Nanobody designs against a Polypedilum vanderplanki C-type lectin

The target is a C-type lectin from Polypedilum vanderplanki, or possibly one domain of it: MMRALRIFLCLTFVILINDSFEADTSMCYGKYPIYNAAGKLIKRVCLISGSDSYTYDGAEKYCRIYGMQPLVIQNANAAKVMLQILAEVVNQLWPECTMINWPELCNVGINGRKSSNNQWYTYTHEVLPLYANFTWIEGIPLGNCLTLKVLNGNLAVKPYPCEWEIARFCEYDVA

The starting binder is this nanobody, numbered sequentially along its chain: EVQLVESGGGVVQPGGSLRLSCVASRITVSTRRMAWYRQTPGNQRDWLATISPAGSTYYADSVKGRFTVSRDNAKNTVYLQMNSLRPEDTALYYCRDTFGLYWGQGTLVTVSS

Backbone model:
Amino acid sequence: MMRALRIFLCLTFVILINDSFEADTSMCYGKYPIYNAAGKLIKRVCLISGSDSYTYDGAEKYCRIYGMQPLVIQNANAAKVMLQILAEVVNQLWPECTMINWPELCNVGINGRKSSNNQWYTYTHEVLPLYANFTWIEGIPLGNCLTLKVLNGNLAVKPYPCEWEIARFCEYDVA
Amino acid sequence: EVQLVESGGGVVQPGGSLRLSCVASRITVSTRRMAWYRQTPGNQRDWLATISPAGSTYYADSVKGRFTVSRDNAKNTVYLQMNSLRPEDTALYYCRDTFGLYWGQGTLVTVSS
């Protein structure tokens, strides 16, 4: 209902189904639900990991091509859910990350780039509506693109090199 | 599609050395977390070593001091130098683009007298 109508000149009836176009989740390694406080499913999170470049800019394009967008974590509830999701991802895909403290590794990319004015923005150039009470990890590696990491059982954010190719989260609306 | 091609495996006596290579295509090793794993029949793959984009290296306790991971960015290649090899190092060795979840086909290392 809230998506813009798109018209496409094709041999099919695609012209009439703008808001019925669902995210193509075939490339998601994992798909994870996010519920609001009332228990209603409001979004799903897709872990992308594949053949395409997963730099910050590459992830924006990749998410968009599949009808998704880079993940934004706006509040405490979403942060709590994402802690559970990221812990599961690390256990399943990168179990070495739970066995050894790796200060430079085991980060997953999300929406957020720091500009020259030291303000964080979404890839669409809006001020990033990031959950205010994240723990921030400082130091090496330096960078201007936001990532998530589990630190001491809690979800933390880390500025990271934008050109490093890492796994990243997209999000998509419930159809 | 991404390809990781391991080579350099073979038969070597205990105490010997081998250098494994992993040539990557369609990804750039200098911007990715690259790792080496090994597997014996009937077992899960064991992590051995990782090199980060920054060039930092990390090792499992079982190989620390004996194995060295490195890379040559111009050749888009990751290496595993294996020294002081033991019979228990006999395995199929895999290169992995860890975040992209890509594996190579593996190269067999046999340590026997």

All structures and effects on binding come from computation, not from experiment.

The first design swaps T to S at position 50, in CDR2, which weakens predicted affinity for the target. The binder's T50 rests against target L105, whereas the variant cannot be placed on the target with confidence. Serine lacks threonine's methyl group, so a small nonpolar contact may matter here. The starting design remains the parent sequence.

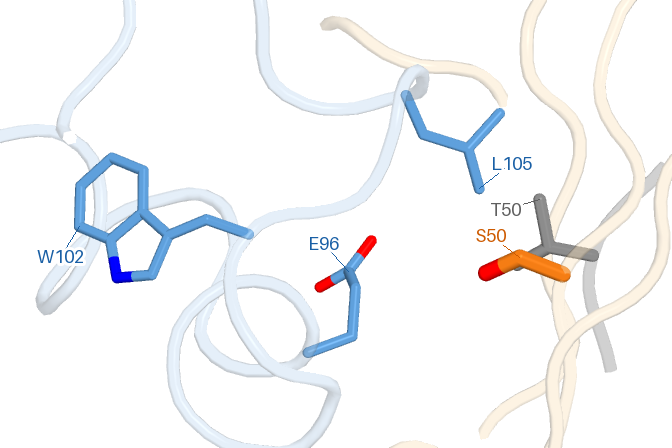
T to S at position 50 near target E96, W102 and L105, with the old side chain gray, the new one orange and target residues blue. Each close-up shows one of several predicted models, with close polar atoms joined by dashes; the text goes by what most predictions agree on, which may be fewer bonds.

With R to N at position 32, in CDR1, computed binding comes out weaker than for the parent sequence. The binder's R32 forms a salt bridge with target E165 and hydrogen-bonds to the backbone of target D52. The variant has no reliable pose, but asparagine probably lacks both the reach and the charge this acidic patch favors.

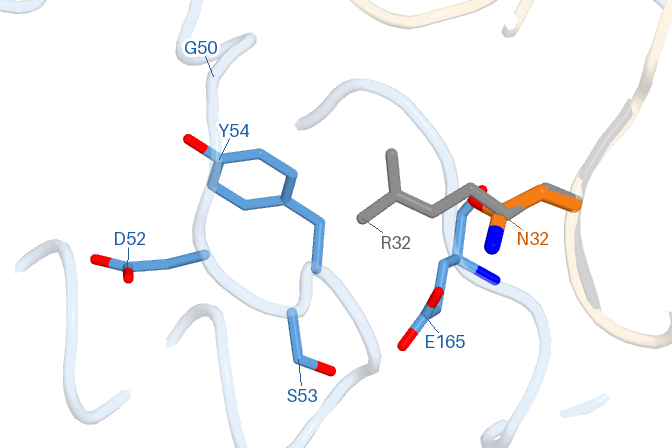
R to N at position 32, laid onto the earlier design's pose, near target D52, S53 and E165.

Introduce T to F at position 31 together with P to N at position 53, and what you get is a decline in predicted binding. In the parent sequence, T31 hydrogen-bonds to target E165 and P53 lies against target W164. The variant's placement is uncertain. A bulky ring in CDR1 or the loss of a rigid proline in CDR2 could each be responsible.

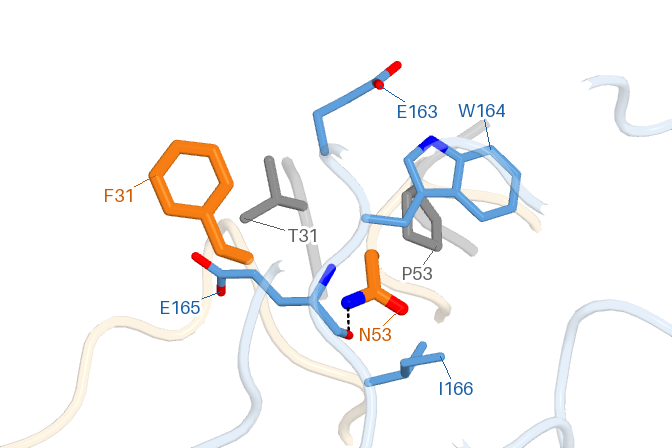
T to F at position 31 and P to N at position 53, near target W164 and E165.

Judged against the parent sequence, T to V at position 31 plus G to I at position 100 confers improved binding in the model. The binder's V31 keeps the backbone-to-backbone hydrogen bond with target E165 and trades threonine's additional hydrogen bond for packing. In CDR3, G100 only grazes target S49 and G50, and I100 finds no consistent partner. The binder's Y102 also loses its hold on target S51. These contacts do not explain the gain, and neither swap can be credited alone. Both pass into the parent sequence.

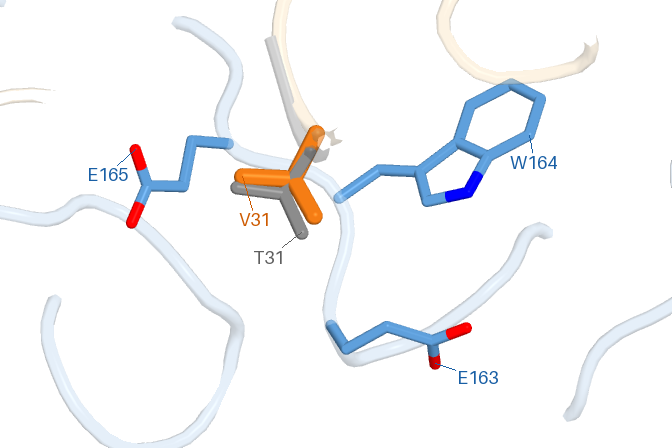
T to V at position 31, near target E163, W164 and E165.

I'd call S to M at position 52 a predicted loser for binding the target. The binder's S52, in CDR2, hydrogen-bonds to target E104 and touches target L105. Methionine still lies against both residues but has no hydroxyl to offer the carboxylate, which likely accounts for the drop.

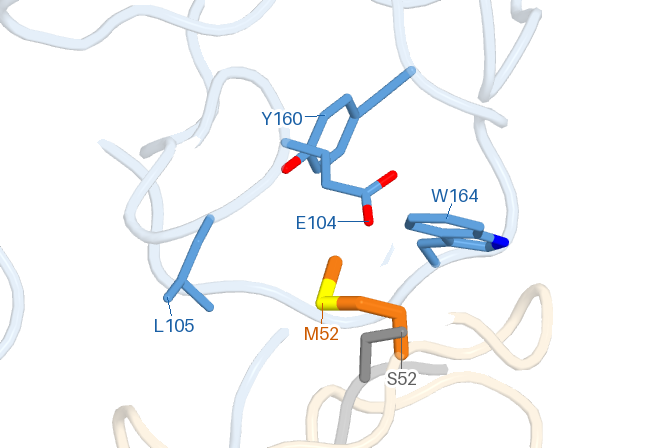
S to M at position 52, near target E104 and L105.

The modelled interface after V to I at position 31 is plausibly as stable as before. Either binder residue packs against target E165 and makes the same backbone hydrogen bond to it. The extra carbon seems to be tolerated without adding anything, and the parent sequence keeps V31.

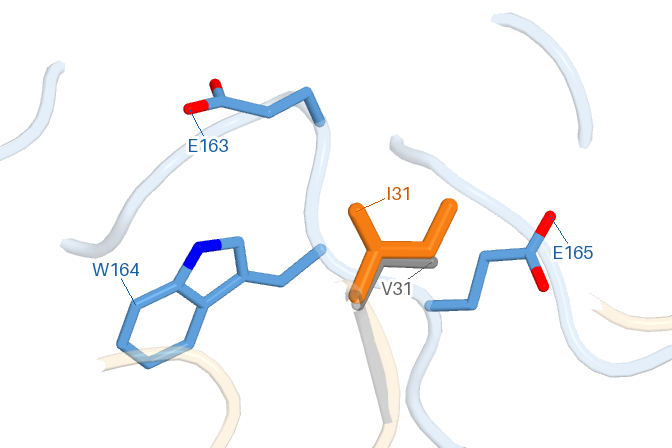
V to I at position 31, near target E163, W164 and E165.

The next design pairs S to H at position 56 with L to F at position 101, which improves predicted affinity for the target. In CDR2, H56 preserves the serine's hydrogen bond to target E104 and adds packing against that residue. In CDR3, F101 meets target Y29 as the leucine does, now with an aromatic ring. Either larger side chain could cover more of the target's surface, and both enter the parent sequence.

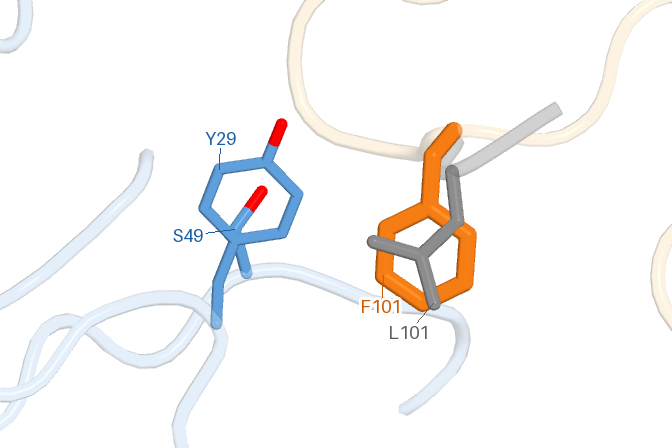
L to F at position 101, near target Y29 and S49.

With P to M at position 53 and A to D at position 54, computed binding comes out weaker than for the parent sequence. Both new residues still touch target W164, but the binder's S52 and H56 lose their hydrogen bonds to target E104. New contacts elsewhere, including a bond from binder R33 to the backbone of target L105, apparently do not compensate. Removing the proline may loosen CDR2, or the aspartate may be unwelcome near an acidic target surface.

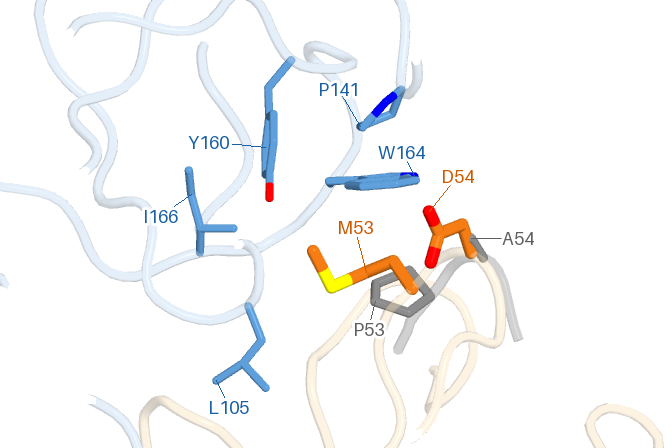
P to M at position 53 and A to D at position 54, near target L105, Y160 and W164.

Introduce Y to F at position 58 and predicted binding declines. This CDR2 ring still packs against target W102, E104 and L105, but the hydrogen bond to E104 disappears with the hydroxyl. The binder's T50 and S52 also lose some packing. The hydroxyl probably both binds the glutamate and helps seat the loop.

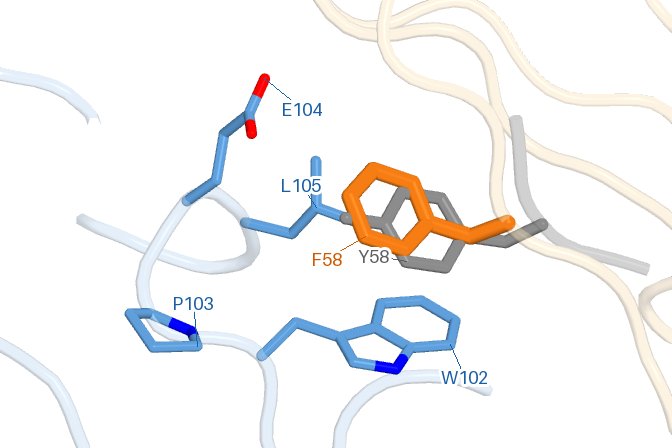
Y to F at position 58, near target W102, E104 and L105.

Judged against the parent sequence, V to N at position 31 plus F to Q at position 99 confers greatly diminished binding in the model. The binder's N31 retains the valine's contacts with target E165. In CDR3, F99 sits among target W94, E165, I166 and A167, while Q99 keeps only I166 and hydrogen-bonds to the backbone of target N107. Putting a polar amide in this largely hydrophobic site is the likelier cause, though the swaps are not separated.

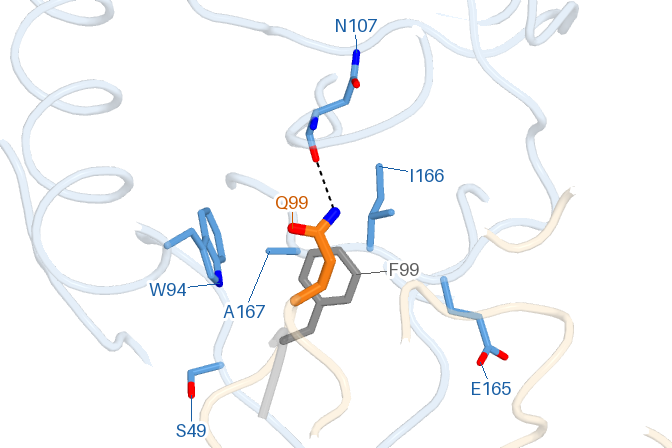
F to Q at position 99, near target W94, N107, I166 and A167.

I'd call R to K at position 32 with S to T at position 52 a predicted loser for binding, by a wide margin. The binder's K32 keeps the salt bridge to target E165, and T52 keeps the hydrogen bond to target E104 while losing touch with target L105. Nearby contacts rearrange, with gains as well as losses, and do not explain so large a drop. Charge and a hydroxyl alone appear insufficient, so side-chain shape may matter at one or both positions.

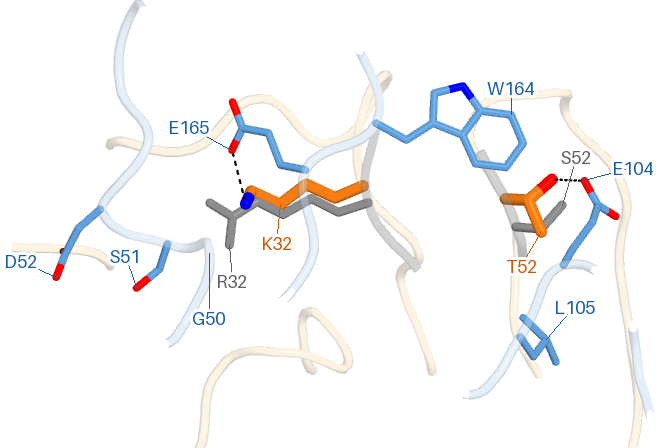
R to K at position 32 and S to T at position 52, near target D52, E104, L105 and E165.

The modelled interface after R to H at position 32 and F to L at position 99 is plausibly far less stable. No dependable pose emerges. Histidine is short and mostly uncharged, a poor substitute in the salt bridge to target E165, and leucine offers less surface to target W94, I166 and A167. Either swap could contribute.

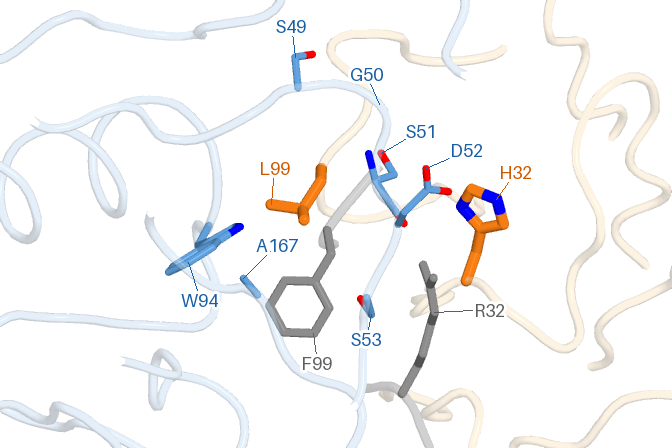
R to H at position 32 and F to L at position 99, near target D52, W94 and A167.

Another design swaps R to Q at position 33, in CDR1, which greatly improves predicted affinity for the target. The binder's R33 leans on target W94 and L105 without forming a salt bridge. Q33 keeps the L105 contact and adds a hydrogen bond to the backbone of target C106. Among other shifts, binder F99 now reaches C106 too, and binder T50 moves from target W102 to L105. A shorter, neutral side chain probably suits these nonpolar surroundings better while still satisfying the backbone. Q33 joins the parent sequence.

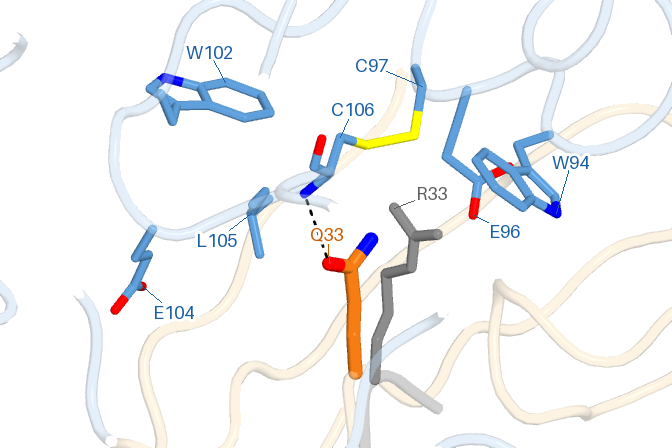
R to Q at position 33, near target W94, L105 and C106.

With R to I at position 32 and F to L at position 101, computed binding comes out much weaker than for the parent sequence, and the pose is unresolved. In the parent sequence, R32 forms salt bridges with target D52 and E165 and bonds to the backbone of target S53, none of which an isoleucine side chain can do. The binder's F101 covers target Y29, L47, S49, G50 and L93. Earlier designs are placed on the target with L101, so losing the arginine is the stronger suspect.

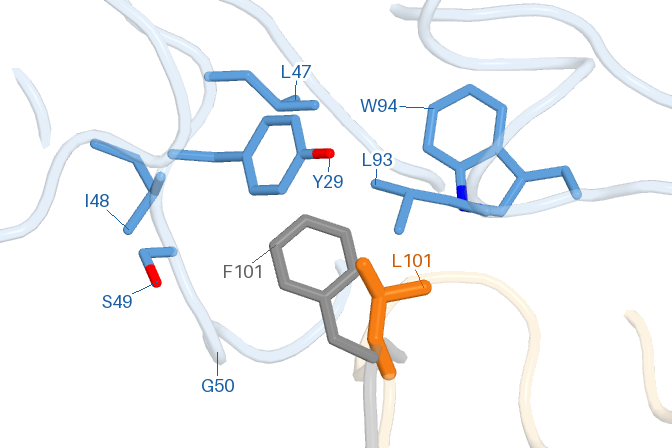
F to L at position 101, laid onto the earlier design's pose, near target Y29, L47 and L93.

Introduce F to M at position 99 and what you get is a steep decline in predicted binding. The binder's M99 still touches target I166 and A167 and picks up target Y54, but it loses target C106 and both the packing and the backbone hydrogen bond with target W94. Hydrophobicity alone seems inadequate here. A need for the flat aromatic ring would also fit the glutamine and leucine designs.

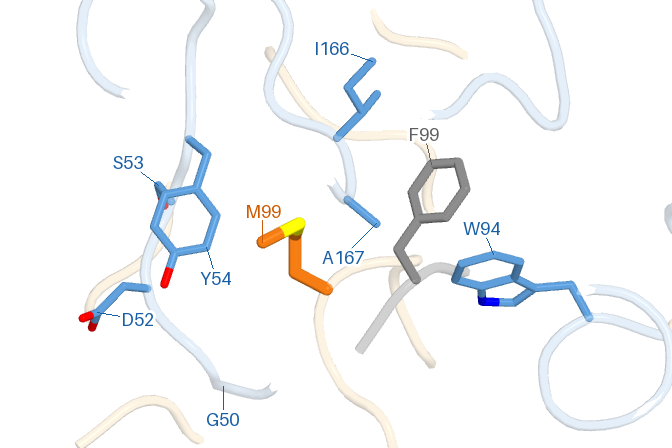
F to M at position 99, near target Y54, W94, I166 and A167.

The best design overall carries V31, Q33, H56, I100 and F101. It has a confidently modelled interface and is predicted to bind far better than the starting nanobody: EVQLVESGGGVVQPGGSLRLSCVASRITVSVRQMAWYRQTPGNQRDWLATISPAGHTYYADSVKGRFTVSRDNAKNTVYLQMNSLRPEDTALYYCRDTFIFYWGQGTLVTVSS

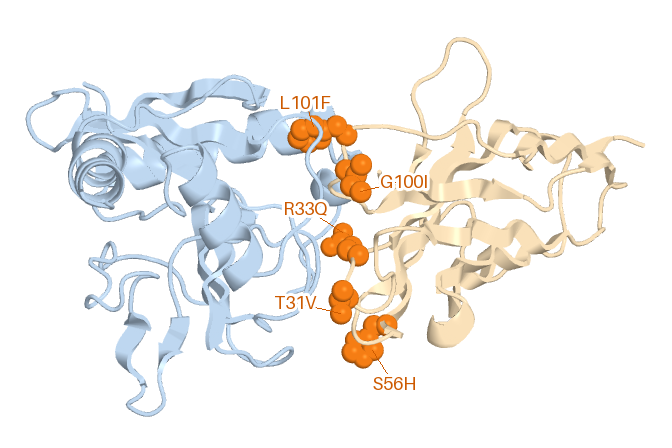
The final complex, with the target pale blue, the binder pale orange and side chains that differ from the start as orange spheres.

The predictions favor a binder that meets this target's acidic residues with specific polar partners. In CDR1, that means R32 reaching target D52 and E165, since every design replacing it fares worse, even one with lysine. Beside it, V or I serves at position 31, and neutral Q33, bonded to the backbone of target C106, is much preferred to arginine. In CDR2, S52, H56 and Y58 hydrogen-bond to target E104, while T50 packs on target L105 and P53 and A54 lie against target W164.

In CDR3, the predictions favor the aromatic F99 among target W94, C106, I166 and A167. The binder's F101 near target Y29 and I100 near target D52 also belong to the best design, though each arrives with another swap. The changes to avoid are removing the hydroxyls that face target E104, trimming T50 to serine, replacing P53 and its neighbor together, and giving up either R32 or the ring of F99.